The surface this binder covers is a patch of strands and adjoining loops, a mix of greasy side chains, charged groups and backbone. It belongs to a DUF1449 family protein from Vibrio, and the binder is a nanobody.

Target sequence: SFYSSSFLNQHLSSVFLMVSELVSIPVNFYLSLYISAKLLSPLAPLFDKSKAFAKVDFIGMKAKVHSSEVNSQRGEIIVHHNGSEFLLDARILESDAPIEYGNDVVIVSLNKQKKYYIINQ

Starting nanobody: QVQLQESGGGLVQAGGSLRLSCAVSGSGFRIAYADWYRQAPGKQRELVASLYRNGDTDYADSVKGRFTITRDNAKNTVYLQMNSLKPEDTAVYYCHALVSLRSSTERLDPYWGQGTQVTVSS

Folding the sequences together gives this model.
Amino acid sequence: SFYSSSFLNQHLSSVFLMVSELVSIPVNFYLSLYISAKLLSPLAPLFDKSKAFAKVDFIGMKAKVHSSEVNSQRGEIIVHHNGSEFLLDARILESDAPIEYGNDVVIVSLNKQKKYYIINQ
Amino acid sequence: QVQLQESGGGLVQAGGSLRLSCAVSGSGFRIAYADWYRQAPGKQRELVASLYRNGDTDYADSVKGRFTITRDNAKNTVYLQMNSLKPEDTAVYYCHALVSLRSSTERLDPYWGQGTQVTVSS
Repeated sequence: SFYSSSFLNQHLSSVFLMVSELVSIPVNFYLSLYISAKLLSPLAPLFDKSKAFAKVDFIGMKAKVHSSEVNSQRGEIIVHHNGSEFLLDARILESDAPIEYGNDVVIVSLNKQKKYYIINQ
Repeated sequence: QVQLQESGGGLVQAGGSLRLSCAVSGSGFRIAYADWYRQAPGKQRELVASLYRNGDTDYADSVKGRFTITRDNAKNTVYLQMNSLKPEDTAVYYCHALVSLRSSTERLDPYWGQGTQVTVSS
């Protein structure tokens, strides 16, 4: 009975270890996904830059070119609205000529993916 | 199909007045920004007046104090009131507008009118 009990304990221990390793794989995978999701949660405000762009609707408003120029690849504009100044990233269409510093422009649309405004003169 | 319909041009004596109108067709659209350009024979097209969505306006120096741009949102129409007209105001006047769907202001699309002749005789 002692040898029977010891053999059974040793065999059950081996099965327990094998089952625990098989179970631990999906548990660790699930915990890793859960922890990754929790780590990404602090980054959610960074992805909410689209909320900042949508907080004030600038479409159709007057703006002034603030950088040395606005072209299809870079540029900045300033909008005055309700007593505040807003510095916005702006671009023109590839087919349009660059717009120089100080010129008045109108804001036409928002590219939410790249987080800049399209302007026209 | 969006179209801008201009009206109000014609012949007028110096010192007279005209009011140009620019209306967007269709009830599903609205004008968010509009301006008027003019082009005299042999000259480059020039900006005359602008009206932004928030009501801001800009005018060319040659027309300040004489011309007024306004909007009637109920009629979806932009007006250019031209007073104290001079022979040098003679030109074809073009309405240019950025138009959106009434349900959305995410994107404005540009449209031009066909132009209306204004002739000011001395």

Every structure here is computed, and every verdict on binding is inferred from those structures, not measured. Numbering runs sequentially along each chain and follows no antibody scheme. Each step edits the best design so far and is compared with it.

Q: The binder's D58, in CDR2, forms a salt bridge with target K62. Its L108, in CDR3, rests on target I59 and V108 and pairs with the V108 backbone. What happens with D to E at position 58 and L to F at position 108?

A: Predicted binding deteriorates sharply, and no reliable pose emerges. Both side chains grow, so crowding is plausible, though either could be responsible.

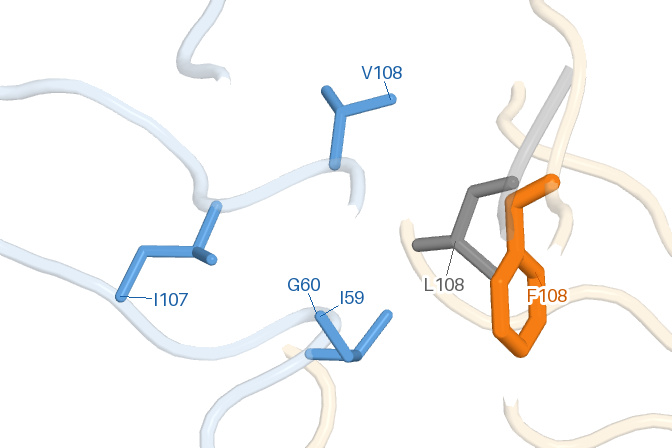
L to F at position 108, overlaid on the earlier pose near target I59 and V108, with old side chains gray, new ones orange and target residues blue. The close-ups each come from a single predicted structure, whose polar contacts are dashed; the text counts only contacts that most of the models share.

Q: The binder's R53, in CDR2, bridges to target D57 and hydrogen-bonds to the backbone of D57, I59 and G60. Its T105 also bonds to D57. Should I prioritize R to P at position 53 with T to S at position 105?

A: No, predicted binding falls steeply, with no dependable placement. Proline lacks both arginine's charge and a backbone NH, which makes it the likelier cause.

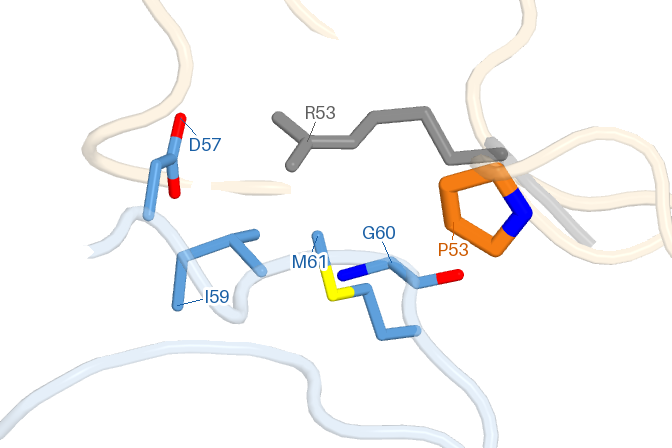
R to P at position 53, overlaid on the earlier pose near target D57, I59 and G60.

Q: The binder's A32, in CDR1, grazes target G60, and its E106, in CDR3, bridges to target K112. Does A to G at position 32 with E to D at position 106 hurt?

A: No, the pair is predicted to help and is carried forward. G32 still only grazes G60, while D106 keeps the salt bridge and adds a backbone hydrogen bond with target L110. Binder N54 and D56 now reach target M61 and K62, respectively, although T105 loses its bond and L108 its side-chain contact with target V108. The shorter acid may draw CDR3 closer, but glycine could also contribute.

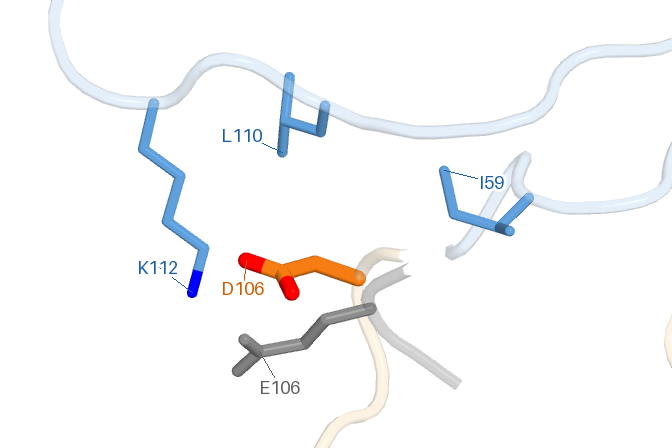
E to D at position 106, with target I59, L110 and K112.

Q: The binder's R53 still grips target D57 and nearby backbone, and its L108 rests on target I59. Could you say whether R to G at position 53 with L to S at position 108 is favourable?

A: It is predicted to be strongly unfavourable, and the pose becomes uncertain. Losing arginine's salt bridge and side-chain hydrogen bonds could explain this, though the edits are not separated.

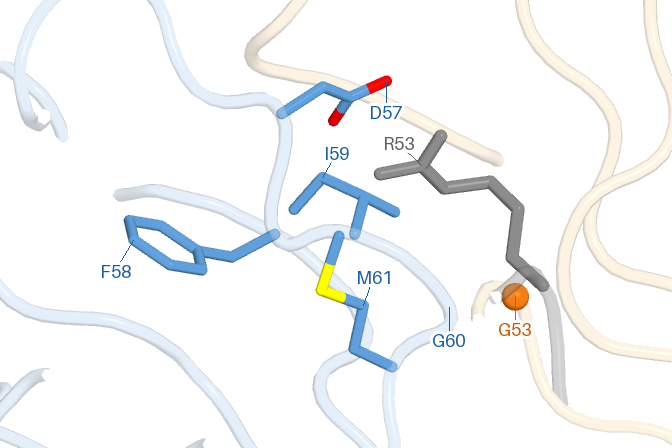
R to G at position 53, with target D57, I59 and G60.

Q: The binder's Y33, in CDR1, lies against target V106, and its D56, in CDR2, against target K62. What happens with Y to K at position 33 and D to L at position 56?

A: Predicted binding improves greatly, and both edits are kept. Each new residue touches the same partner as before. Binder N54 gains a hydrogen bond to the K62 backbone, and L108 regains its packing on target V108. Lysine has a long hydrocarbon stem, which may let binder K33 cover a valine and give L56 a greasy surface on target K62. The credit belongs to the pair.

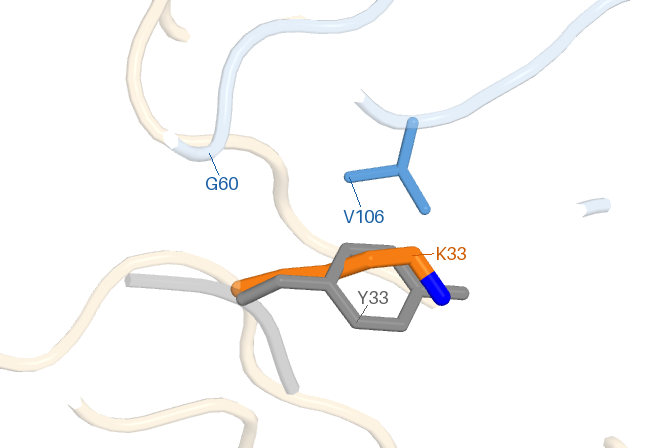
Y to K at position 33, with target G60 and V106.

Q: In CDR3, the binder's S104 has no lasting target contact, while its L108 packs against target I59 and V108. Should I prioritize S to N at position 104 with L to S at position 108?

A: Yes, predicted binding rises, and this becomes the best design so far. N104 has no lasting contact either. S108 gives up the packing but keeps the backbone pairing and adds a side-chain hydrogen bond to the V108 backbone. Binder D106 settles against target L110, while R53 and R107 lose some packing. A small hydroxyl seems to suit this strand, which suggests that losing R53 caused the earlier setback with serine here.

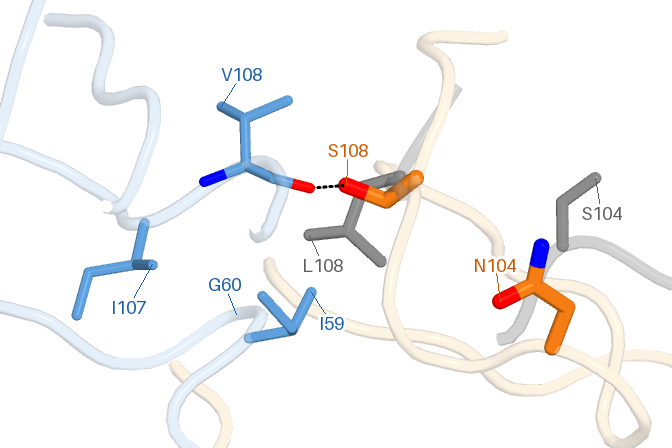
L to S at position 108 and S to N at position 104, with target I59 and V108.

Q: The binder's K33 touches target V106, and its Y52, in CDR2, spans target M61, K62 and V106. Does K to I at position 33 with Y to F at position 52 hurt?

A: Yes, predicted binding suffers badly, and the nanobody adopts a different pose. I33 now meets target E76 and D89, and F52 meets target D89 and K115. Removing a charge and a hydroxyl may disfavour the original fit, but the contacts do not show why.

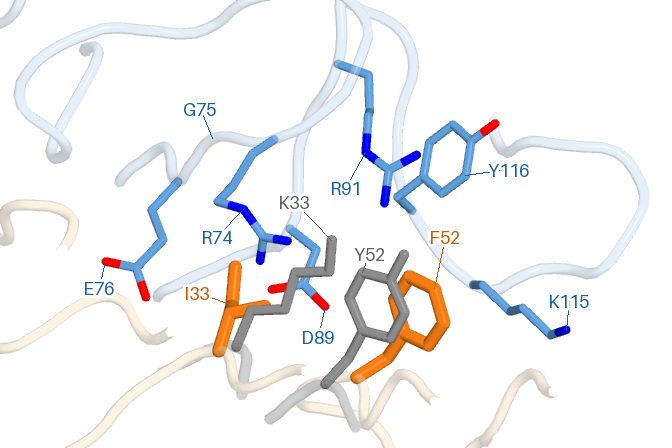
Y to F at position 52 and K to I at position 33, with the old binder overlaid on the new pose near target E76, D89 and K115.

Q: The binder's N54, in CDR2, touches target M61 and bonds to the backbone of K62 and H80. Its D106 holds target L110 and K112. Is N to Q at position 54 with D to E at position 106 favourable?

A: No, it is predicted to be very unfavourable, with no trustworthy pose. Both edits keep the chemistry but add a carbon. Glutamate at 106 held a pose in the starting design, so suspicion leans toward glutamine overreaching its backbone partners.

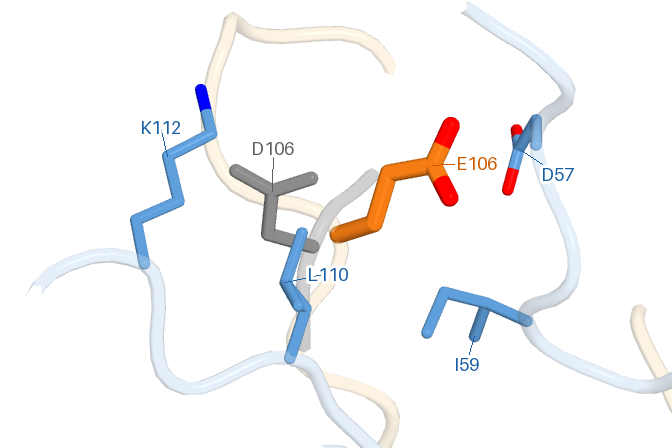
D to E at position 106, overlaid on the earlier pose near target L110 and K112.

Q: The binder's R30, in CDR1, and R53 both form salt bridges with target D57. What happens with R to S at position 30 and R to D at position 53?

A: Predicted binding drops dramatically, and no convincing complex forms. Both positive partners of D57 disappear, and the new aspartate would probably repel it.

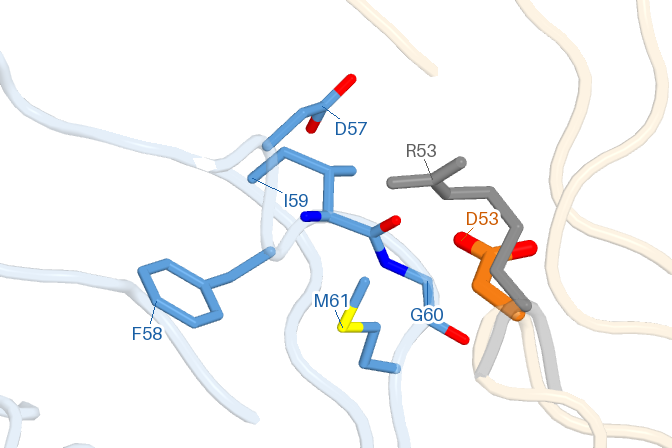
R to D at position 53, overlaid on the earlier pose near target D57 and G60.

Q: The binder's K33 covers target V106, and its N54 bonds to the backbone of target K62 and H80. Should I prioritize K to S at position 33 with N to I at position 54?

A: No, predicted binding falls a long way, leaving the placement unresolved. Serine may be too short to cover the valine, and isoleucine's side chain cannot hydrogen-bond.

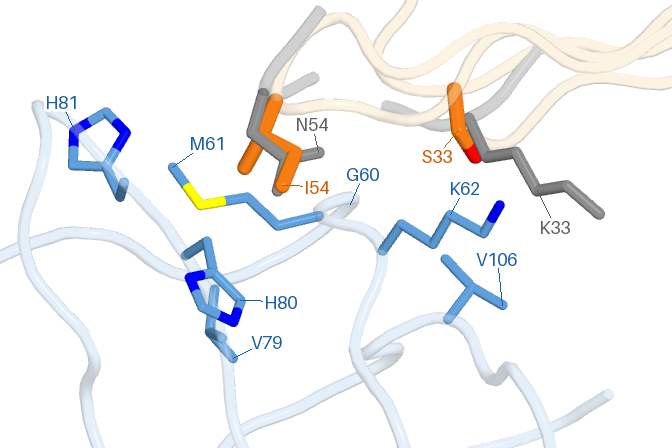
N to I at position 54 and K to S at position 33, overlaid on the earlier pose near target K62, H80 and V106.

Q: The binder's D106 bridges to target K112 and packs against L110, and its S108 bonds to the target's V108 backbone. Does D to G at position 106 with S to L at position 108 hurt?

A: Yes, it is predicted to hurt, though not drastically. Both positions keep their backbone pairing, and leucine again covers target I59 and V108. That packing apparently cannot repay the loss of aspartate's contacts and serine's extra hydrogen bond.

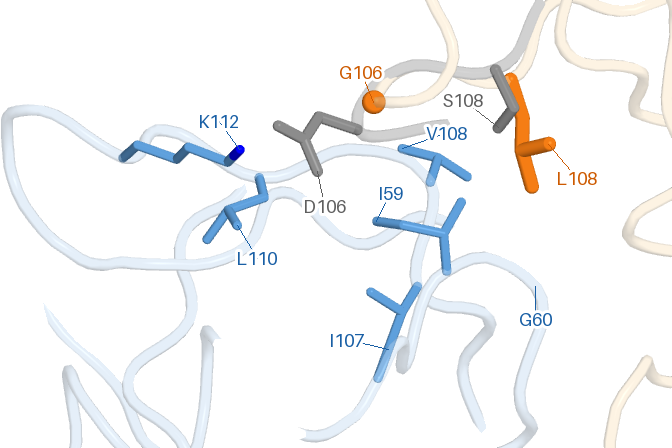
D to G at position 106 and S to L at position 108, with target I59, V108, L110 and K112.

Q: The binder's N54 sits against target M61, and its L98, in CDR3, against target V106. Could you say whether N to V at position 54 with L to S at position 98 is favourable?

A: It is predicted to be highly unfavourable, without a settled pose. Valine lacks asparagine's hydrogen-bonding amide, and serine probably leaves V106 less covered.

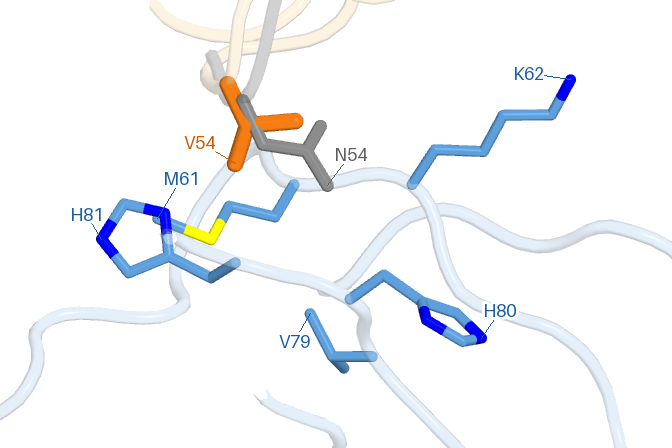
N to V at position 54, overlaid on the earlier pose near target M61, K62 and H80.

Q: The binder's N54 bonds to the target backbone, and its D106 pairs with target K112. What happens with N to L at position 54 and D to T at position 106?

A: Predicted binding deteriorates severely, and the pose is unreliable. A pose survived with uncharged glycine at 106, so the likelier problem is leucine, which resembles asparagine in shape but lacks its polarity.

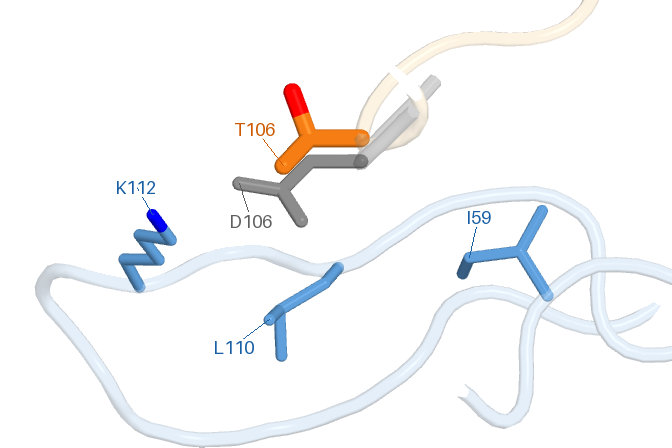
D to T at position 106, overlaid on the earlier pose near target L110 and K112.

Q: The binder's N54 lies by target M61, K62 and H80, while its S100, in CDR3, only brushes target I59. Should I prioritize N to Y at position 54 with S to P at position 100?

A: No, predicted binding plunges, with no clear placement. Tyrosine may be too large for asparagine's spot, and proline could distort CDR3.

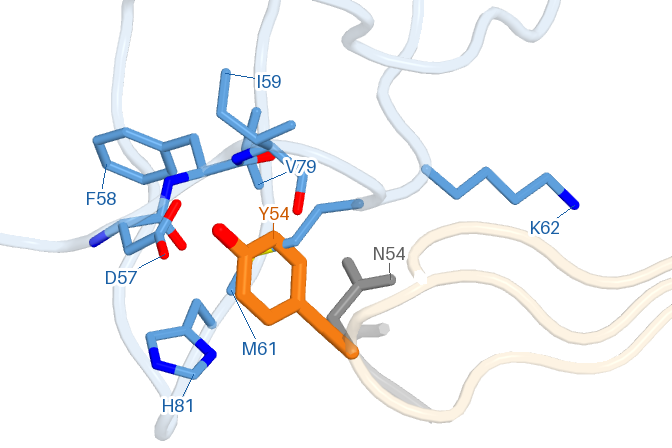
N to Y at position 54, overlaid on the earlier pose near target M61, K62 and H81.

Q: The binder's Y52 covers target M61, K62 and V106, with N54 bonding to the target backbone nearby. Does Y to W at position 52 with N to S at position 54 hurt?

A: Yes, the predicted harm is large, and no firm pose results. Tryptophan may crowd the site, while serine, though polar, may fall short of the backbone.

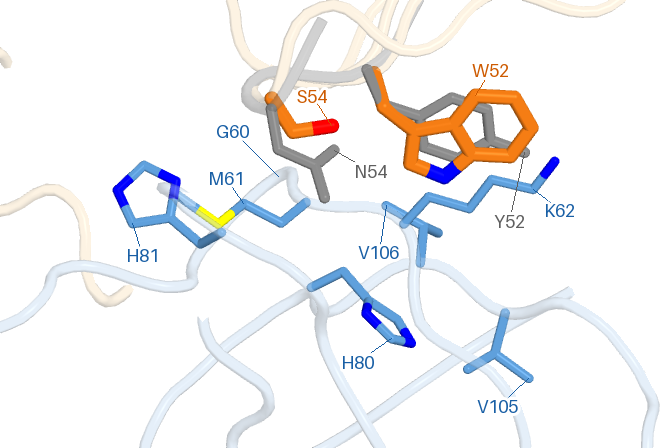
Y to W at position 52 and N to S at position 54, overlaid on the earlier pose near target M61, K62, H80 and V106.

Q: The binder's Y52 and N54 share target M61 and K62 as partners. Is Y to A at position 52 with N to V at position 54 favourable?

A: No, the prediction is far poorer and the placement doubtful. Removing both the ring and the amide probably strips CDR2 of much of its hold.

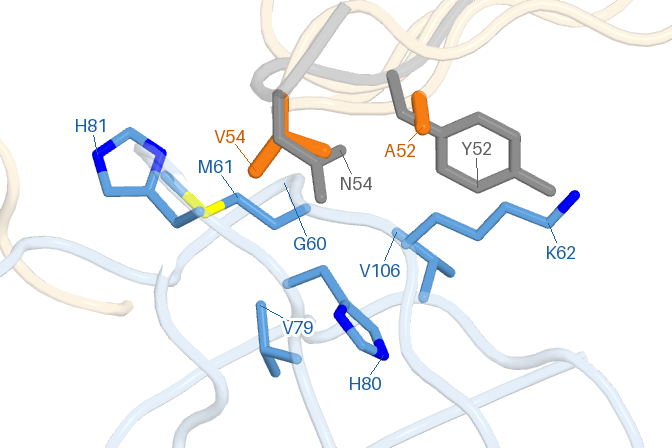
N to V at position 54 and Y to A at position 52, overlaid on the earlier pose near target M61, K62, H80 and V106.

Q: The binder's L56 leans on target K62, and its D58 balances that lysine's charge. What happens with L to V at position 56 and D to W at position 58?

A: Predicted binding worsens greatly, with no credible pose. Valine has less reach, and tryptophan replaces the salt bridge with bulk, so K62 may lose both partners.

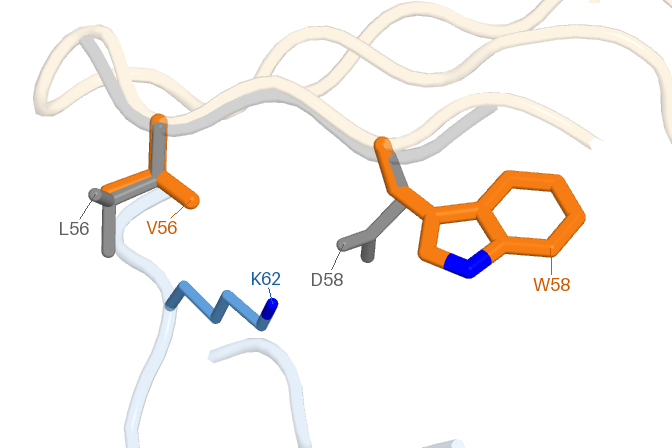
D to W at position 58 and L to V at position 56, overlaid on the earlier pose near target K62.

The best design overall comes from the sixth step and carries G32, K33, L56, N104, D106 and S108. Its modelled interface is confident, and its predicted binding is far better than at the start.

Final nanobody: QVQLQESGGGLVQAGGSLRLSCAVSGSGFRIGKADWYRQAPGKQRELVASLYRNGLTDYADSVKGRFTITRDNAKNTVYLQMNSLKPEDTAVYYCHALVSLRSNTDRSDPYWGQGTQVTVSS

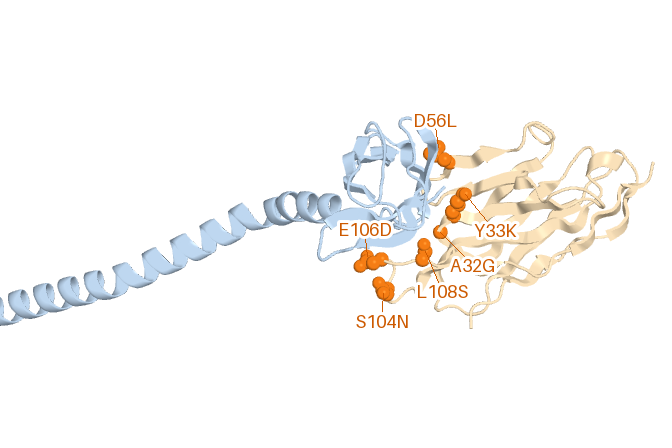
The final complex, with the target pale blue, the binder pale orange and side chains that differ from the start as orange spheres.

Because the edits come in pairs, each preference at a single position is an inference. In CDR1 and CDR2, the predictions favor arginines at binder positions 30 and 53 facing target D57, and asparagine at 54 reaching the backbone of target K62 and H80. They favor tyrosine at 52 over target M61, K62 and V106, with leucine at 56 and aspartate at 58 meeting the stem and charge of K62. Target V106 appears well served by lysine at binder position 33 and leucine at 98.

In CDR3, the predictions favor short polar side chains along the target strand: aspartate at 106 for target L110 and K112, and serine at 108 for the backbone of target V108. They argue against replacing binder R53, N54 or Y52, altering D58, or swapping well-placed polar groups for greasy bulk.